# Side-chain requirements for a minibinder against a CheW-like domain

A binding site built largely from β-strands poses a mixed chemical problem. On the CheW-like domain-containing protein considered here, aliphatic side chains lay among arginines, threonines and accessible backbone groups. A partner for such a surface has to cover nonpolar atoms while compensating the polar groups from which it displaces water.

The target sequence, which may represent one domain of the protein, was: MTTMVCFRAAGAAYCLPLQAARSVRTAADVIPLPDTAADVAGIIPGDPPLTVISPLNASGRHILVIEAQGQAFGLLVDRVTGLRRVDADDIRPAPKGQGRHRLVSGTIDADDGIVFVADPTALAGRL

The starting design was a minibinder of 66 residues: DIKFKAKVAGKNANVDIYEEGGFLIIEIKLPVEDADDEFLSSFPEPRVFPTEEDAYVVLMIPLPPN

Predicted complex (target, then binder):
């Protein structure tokens, strides 16, 4: 069993491991950085500043703070929806794909639809 | 794991305690409006996940290594 933080982005349901998730910030805290890498939305000021990425095309108000690969960063999401415990045997490996599929390691067939398992290490590669 | 309802720092909450990934996990679920700065100050290094109606306040306590 692995505890997952659940969220939504661009009409899709996602989760990622609780151990990689630190907190939730508001998108109102983000200072946009124009003319940056395609997935970088901006920064949240601090010491150190928190880089915020939006590779899932979210337009909502939550920033999920993730730690992976020795780095902390923010993931823009539409909203965080809760926690869910997931059996590893219920996770189907994601087929190799393009774009978004490189950020997803698997899927879960939940009663309320498909949930994509996001890979925190792959997300960190978009910084 | 152990599940119960209790007053935690003066607020009614659902508590779930379990072990995962080398941690003792204490998950405190309460109405989002009750998880204010005063409540959160009662805990060392809480991870806070607010949703629309509820907040999950999570404590991750390292267990001794094997």
């Amino acid at each position: 069993m692995t505890t997952m933080v659940c969220f939504r982005a661009a009409g899709a349901a996602y989760c990622l491991p609780l151990q990689a998730a630190r907190s939730v910030r508001t998108a109102a805290d983000v200072i946009p950085l124009p003319d940056t890498a395609a997935d970088v939305a901006g920064i949240i000021p601090g010491d150190p500043p928190l880089t915020v990425i939006s590779p899932l095309n979210a337009s909502g108000r939550h920033i999920l703070v993730i730690e992976a690969q020795g780095q902390a960063f923010g993931l823009l999401v539409d909203r965080v929806t809760g926690l869910r415990r997931v059996d590893a045997d219920d996770i189907r490996p994601a087929p190799k794909g393009q774009g978004r599929h490189r950020l997803v390691s698997g899927t879960i067939d939940a009663d309320d639809g498909i949930v994509f398992v996001a890979d925190p290490t792959a997300l960190a590669g978009r910084l | 794991d152990i599940k119960f309802k209790a007053k935690v720092a003066g607020k009614n909450a659902n508590v779930d305690i379990y072990e995962e990934g080398g941690f003792l996990i204490i998950e405190i679920k309460l109405p989002v409006e009750d998880a204010d700065d005063e409540f959160l100050s009662s805990f060392p290094e809480p991870r806070v996940f607010p949703t629309e109606e509820d907040a999950y306040v999570v404590l991750m306590i390292p267990l001794p290594p094997n």

All structures were computed, and each verdict reflected a prediction of interface quality, with no affinity measured. In every round a script made one mutation in the current lead, meaning the best design up to that point, and the mutation was carried forward only if it was predicted to be an improvement.

## The fourth strand of the binder

In the first round, P50R was predicted to be helpful, and the variant became the current lead. Pro50, on the binder's fourth strand, had rested against target Val24, whereas the arginine only grazed target Val24, His62 and Val80. These marginal contacts did not explain the gain.

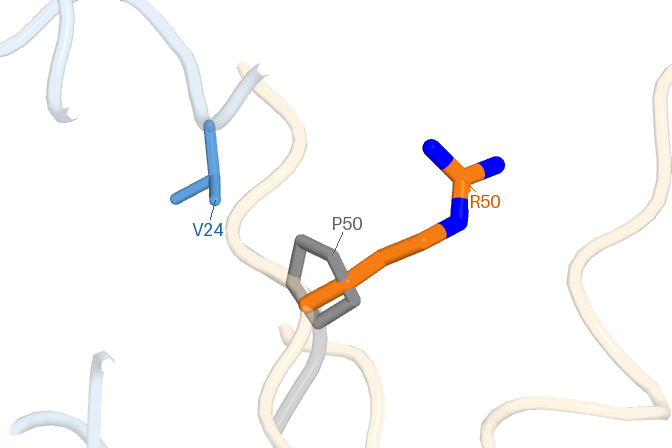
Close-up of P50R with target Val24, showing the old side chain in gray, the new one in orange and the target in blue. The close-ups each come from a single predicted structure, whose polar contacts are dashed; a bond that most other predictions lack is treated as absent in the text.

R47K, on the same strand, brought a large predicted loss and was discarded. Binder Arg47 had donated hydrogen bonds to the backbone of target Leu18, Gln19 and Ala21, and lay against target Arg22 despite their like charges. Lysine kept the bonds to Leu18 and Ala21 and made contact with Ala21 and Arg22, but lost the bond to Gln19. Since the charge was conserved, the likely difference was geometric: a broad, planar guanidinium group can span carbonyls that a compact ammonium group cannot reach together.

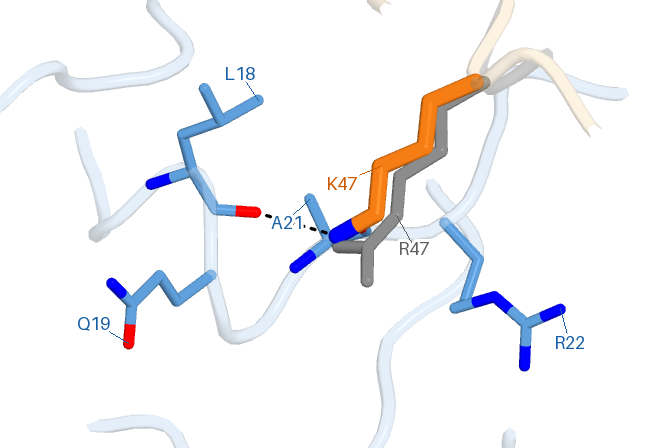
The R47K mutation with target Leu18, Gln19, Ala21 and Arg22.

Predicted affinity also fell sharply with R47Y, so arginine was retained. The tyrosine could not be placed reliably in the model, which left its contacts unknown. A single phenolic hydroxyl was presumably a poor substitute for the arginine's network of hydrogen bonds to the target backbone.

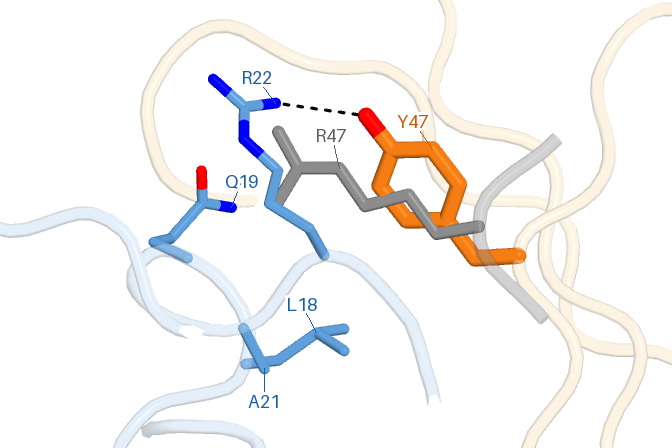
The R47Y mutation with target Leu18, Gln19, Ala21 and Arg22.

## The amino terminus and the central strands

The predicted effect of D1Q was negative, and the current lead stood. Asp1, in the loop at the binder's amino terminus, had formed a salt bridge with target Arg85. Glutamine still made a hydrogen bond to that arginine, but as a neutral amide, which suggested that the charge of the carboxylate contributed something beyond hydrogen bonding.

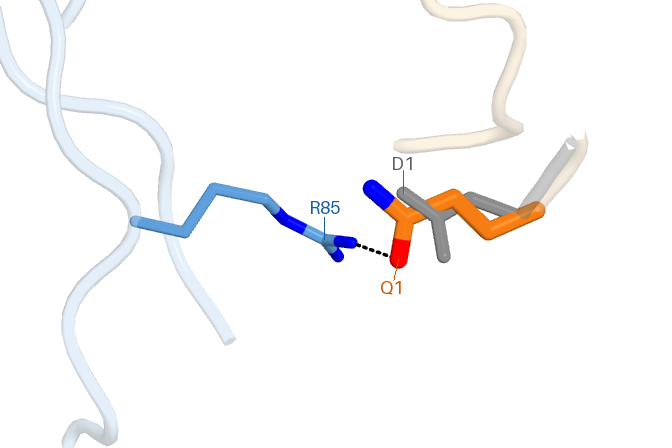
Close-up of D1Q with target Arg85.

V15I, on the binder's second strand, was inferior by the score and was not kept. Neither valine nor isoleucine made a persistent contact with the target, so the interface offered no explanation. The extra methylene group may have disturbed the binder's own packing.

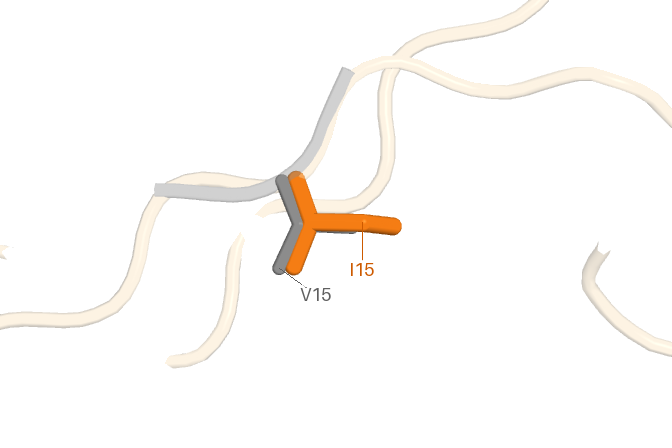
Close-up of V15I, with no target residue near enough to be drawn.

E27R was predicted to be harmful and was set aside. Glu27, on the binder's third strand, had packed against target Leu83, which the arginine scarcely reached. Elsewhere, binder Phe49 gained a contact with Leu83 and binder Met60 with target Leu18, but these did not offset the loss. A long, flexible cation was probably ill suited to covering a leucine on a surface that already carried positive charge.

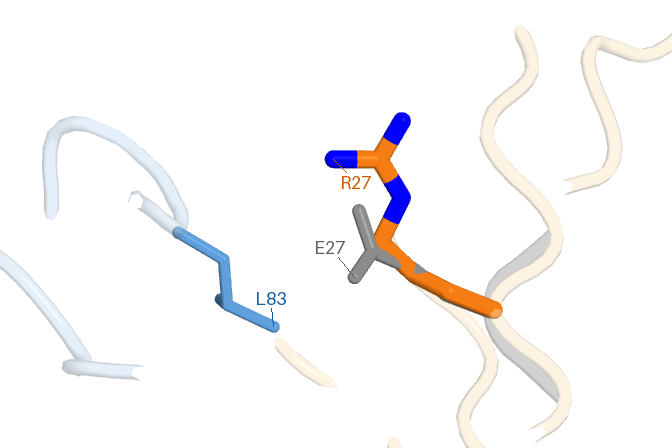
The E27R mutation beside target Leu83.

Back on the fourth strand, R47F caused a steep fall in predicted affinity and was rejected. As with tyrosine, the model gave no dependable placement for the ring. Phenylalanine has no side-chain donor for backbone carbonyls. Taken with the lysine and tyrosine results, this implied that neither positive charge nor a large flat group was sufficient at binder position 47 without arginine's arrangement of donors.

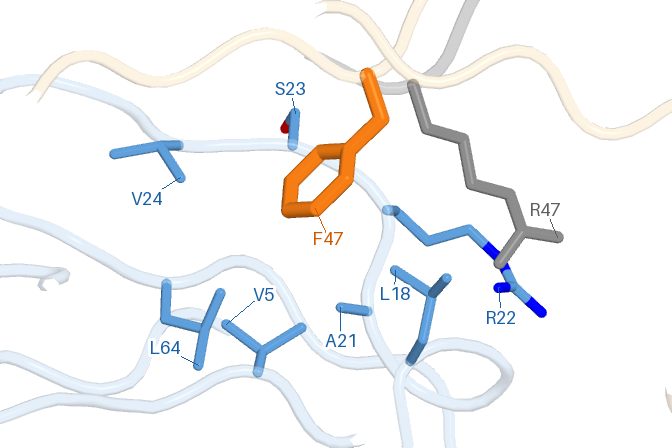
The R47F mutation with target Val5, Leu18, Ala21, Arg22, Ser23, Val24 and Leu64.

D1Y was predicted to be strongly harmful, and the binder kept Asp1. The tyrosine lay against target Arg85 in place of the salt bridge. Although aromatic rings can associate favorably with arginine, the order at this position suggested a preference for polar pairing: the salt bridge fared best, the neutral hydrogen bond less well, and packing alone worst.

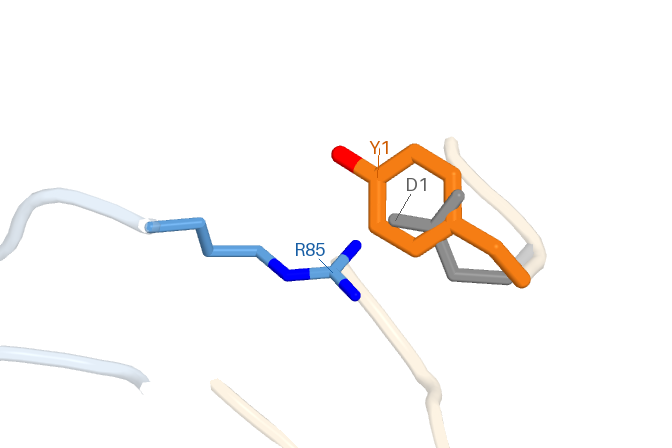
Close-up of D1Y with target Arg85.

## The fifth strand and its neighbor

D54L was predicted to be harmless but offered no advantage, so it was not adopted. This position on the binder's fifth strand had no lasting contact with the target as either aspartate or leucine, which may be why it tolerated so marked a change in chemistry.

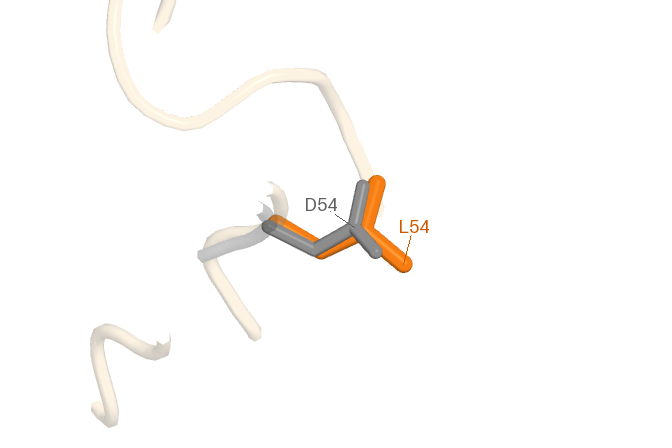
Close-up of D54L, with no target residue within drawing range.

Further along that strand, M60T produced a large predicted loss and was dropped. Binder Met60 had packed against target Gln19, whereas the shorter threonine held no steady contact. The change also spread: binder Phe23 lost its contact with Gln19, and binder Arg47 lost its hydrogen bond to the Gln19 backbone while gaining a contact with target Leu18. The long, flexible methionine therefore appeared to support a cluster of interactions around this helical part of the target.

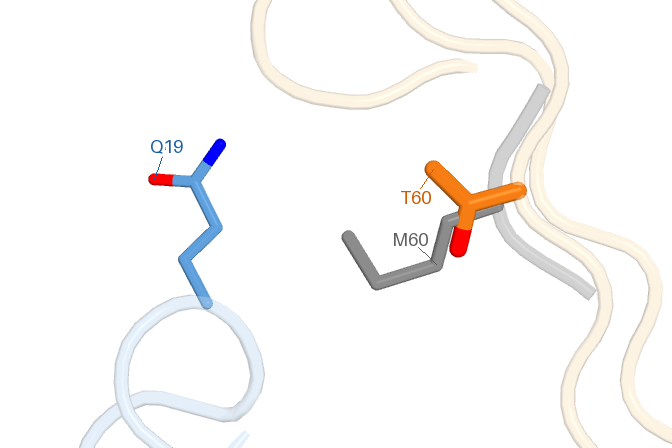
The M60T mutation with target Gln19.

V48S, on the fourth strand, was far inferior by the score, and valine stayed. The main chain of binder residue 48 was hydrogen-bonded to that of target Val24 both before and after, so the contacts did not account for the result. One possibility was that the β-branched valine, which favors strand conformations more than serine does, steadied the segment carrying binder Arg47 and Phe49.

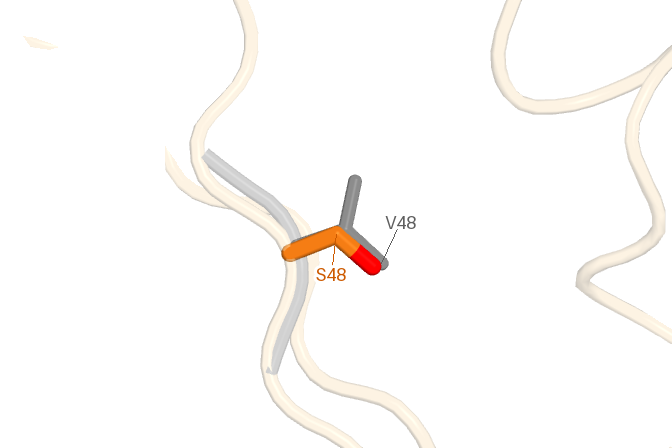
Close-up of V48S, with no target residue drawn.

## Polar contacts around the site

Predicted affinity fell with Y18N, which was not carried forward. Tyr18, on the binder's second strand, had formed a hydrogen bond with target Thr3 while leaning on target Arg85. Asparagine preserved the contact with Arg85 but lost the bond to Thr3, probably because it was too short to serve both. New contacts from binder Ile25 and Met60 to target Leu18 did not make up the difference.

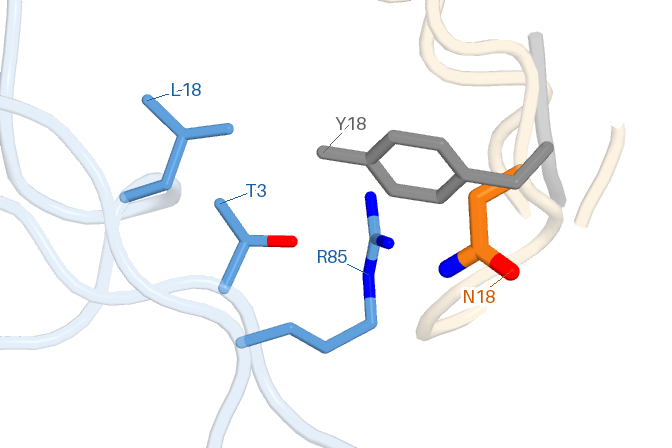
The Y18N mutation with target Thr3, Leu18 and Arg85.

E52D left predicted affinity essentially unchanged, and the current lead kept its glutamate. From its loop, binder Glu52 had brushed target Arg79 and Val80, while the aspartate brushed target His62 and Arg79. With the charge conserved and the contacts so light, side-chain length seemed to matter little.

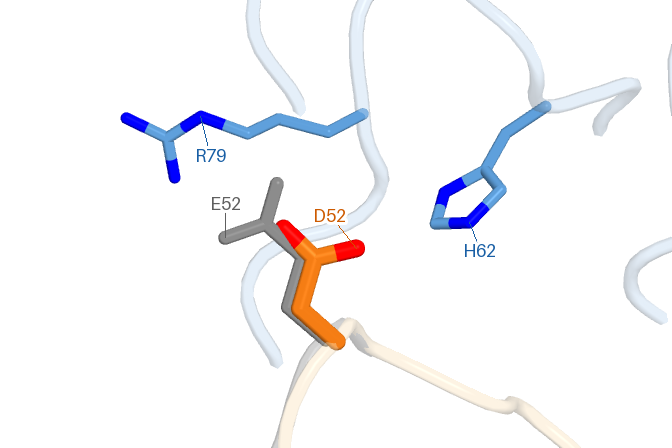
Close-up of E52D with target His62 and Arg79.

## Positions across the binder's sheet

E27V yielded a predicted gain, and the design carrying both Val27 and Arg50 became the current lead. Valine packed against target Leu83, as glutamate had. Binder Met60 shifted from target Gln19 to Leu18, and binder Phe23 also lost its packing on Gln19. The likeliest reading was that valine covered the leucine without the cost of partly desolvating a charge, and that it suited a strand. This also fitted the earlier result with arginine, which remained charged and gave up most of the contact.

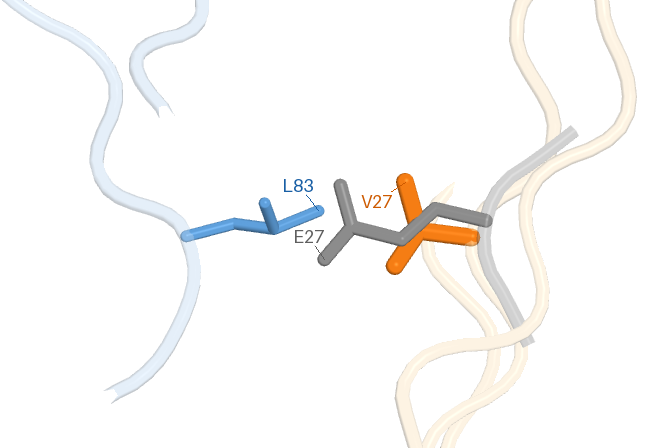
The E27V mutation beside target Leu83.

With R50P, predicted affinity rose, and this variant took over as the current lead. The restored proline again sat against target Val24, replacing the arginine's glancing contacts with target Val24, His62 and Val80, although the main-chain hydrogen bond between binder Val48 and Val24 disappeared. The mutation reversed the first round, yet both steps had been favorable. The only difference in background was Val27, so the preference at position 50 may have depended on it, or the reversal may have reflected variability in the predictions. The contacts did not settle the matter.

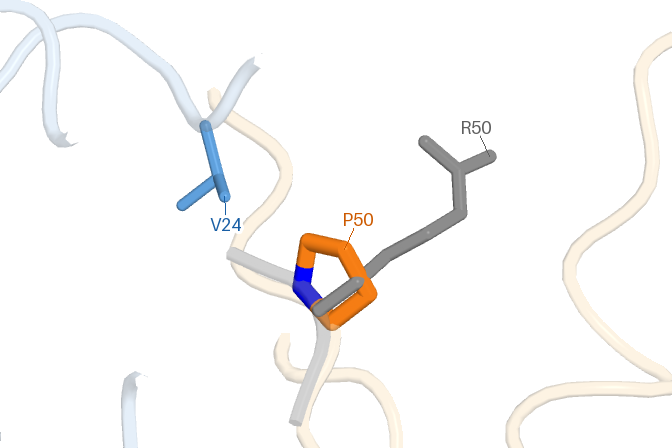
Close-up of R50P with target Val24.

The predicted effect of A13V was neutral, and alanine was retained. Neither residue at this position on the binder's second strand engaged the target consistently. Binder Ile25 lost its contact with target Leu18, with no evident penalty.

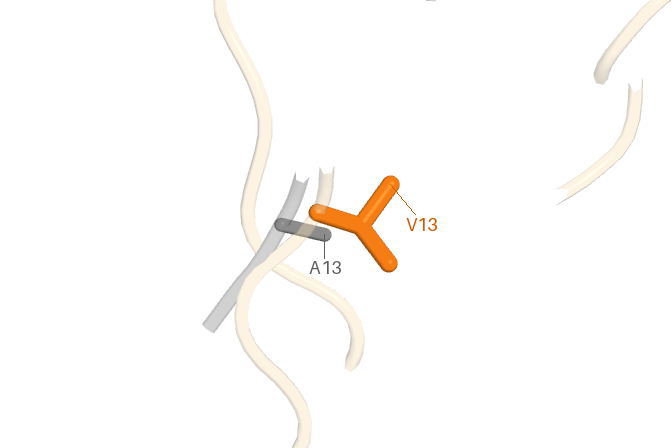
Close-up of A13V, with no target residue close enough to appear.

F23Y, on the third strand, was level with the current lead by the score and was not taken up. Both rings only skimmed target Gln19, and the added hydroxyl apparently found no useful partner on the target.

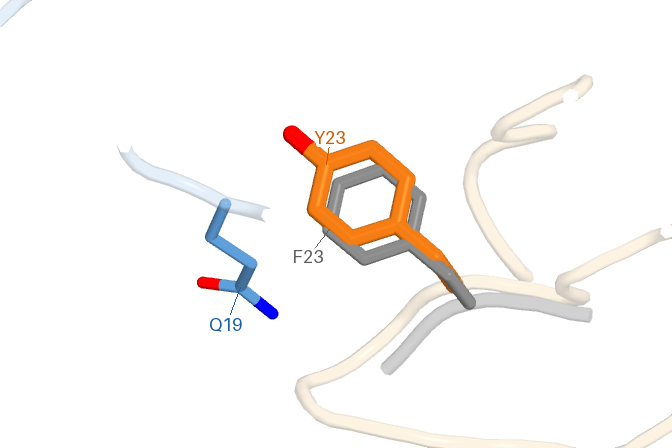
The F23Y mutation with target Gln19.

## The resulting interface

The best design overall was the one obtained with R50P: DIKFKAKVAGKNANVDIYEEGGFLIIVIKLPVEDADDEFLSSFPEPRVFPTEEDAYVVLMIPLPPN

Because position 50 had returned to proline, this design differed from the start by E27V alone. It was nevertheless far superior to the start by the score, and its interface was predicted with confidence.

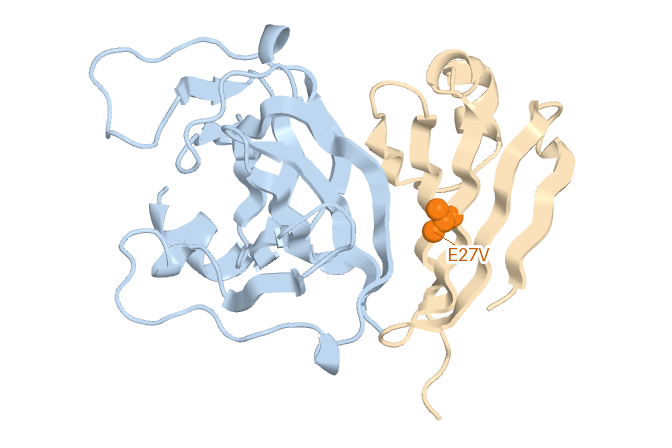
The whole final complex, with the target in pale blue, the binder in pale orange and the side chain that differs from the start, Val27, as orange spheres.

## What the target asked of a binder

The predictions favored a nonpolar center supported by specific polar contacts. Binder Phe49 lay against target Val5, Leu18, Ala21, Arg22, Ser23 and Leu64, which suggested a role for a large hydrophobic ring, although this was never tested by mutation. Binder Ile25, Val58 and Met60 gathered around target Leu18, and the long methionine, which also reached Gln19, was much preferred to threonine. Target Leu83 was covered by binder Tyr56 and by position 27, where a compact hydrophobic side chain was preferred to either charge. Binder Pro50 met target Val24 and binder Thr51 met target Val80 and Thr81, though no fixed preference emerged at position 50.

Among the binder's polar positions, the predictions strongly favored arginine at 47 for bonding to the target backbone at Leu18, Gln19 and Ala21. They also favored a carboxylate at 1 opposite target Arg85, and a tyrosine at 18 able to reach both target Thr3 and Arg85. Binder Glu20, left unvaried, added hydrogen bonds to Thr3. Binder Glu52 formed a salt bridge with target Arg79 in the final model, at a position where aspartate had earlier been tolerated.

The changes to avoid, on these predictions, were replacing binder Arg47 even with lysine, removing the charge of Asp1, shortening Tyr18 or Met60, and placing a charged side chain at position 27. The binder's Val48 and Val15 were also best left in place, since a side chain with no steady contact of its own to the target was not necessarily free to vary.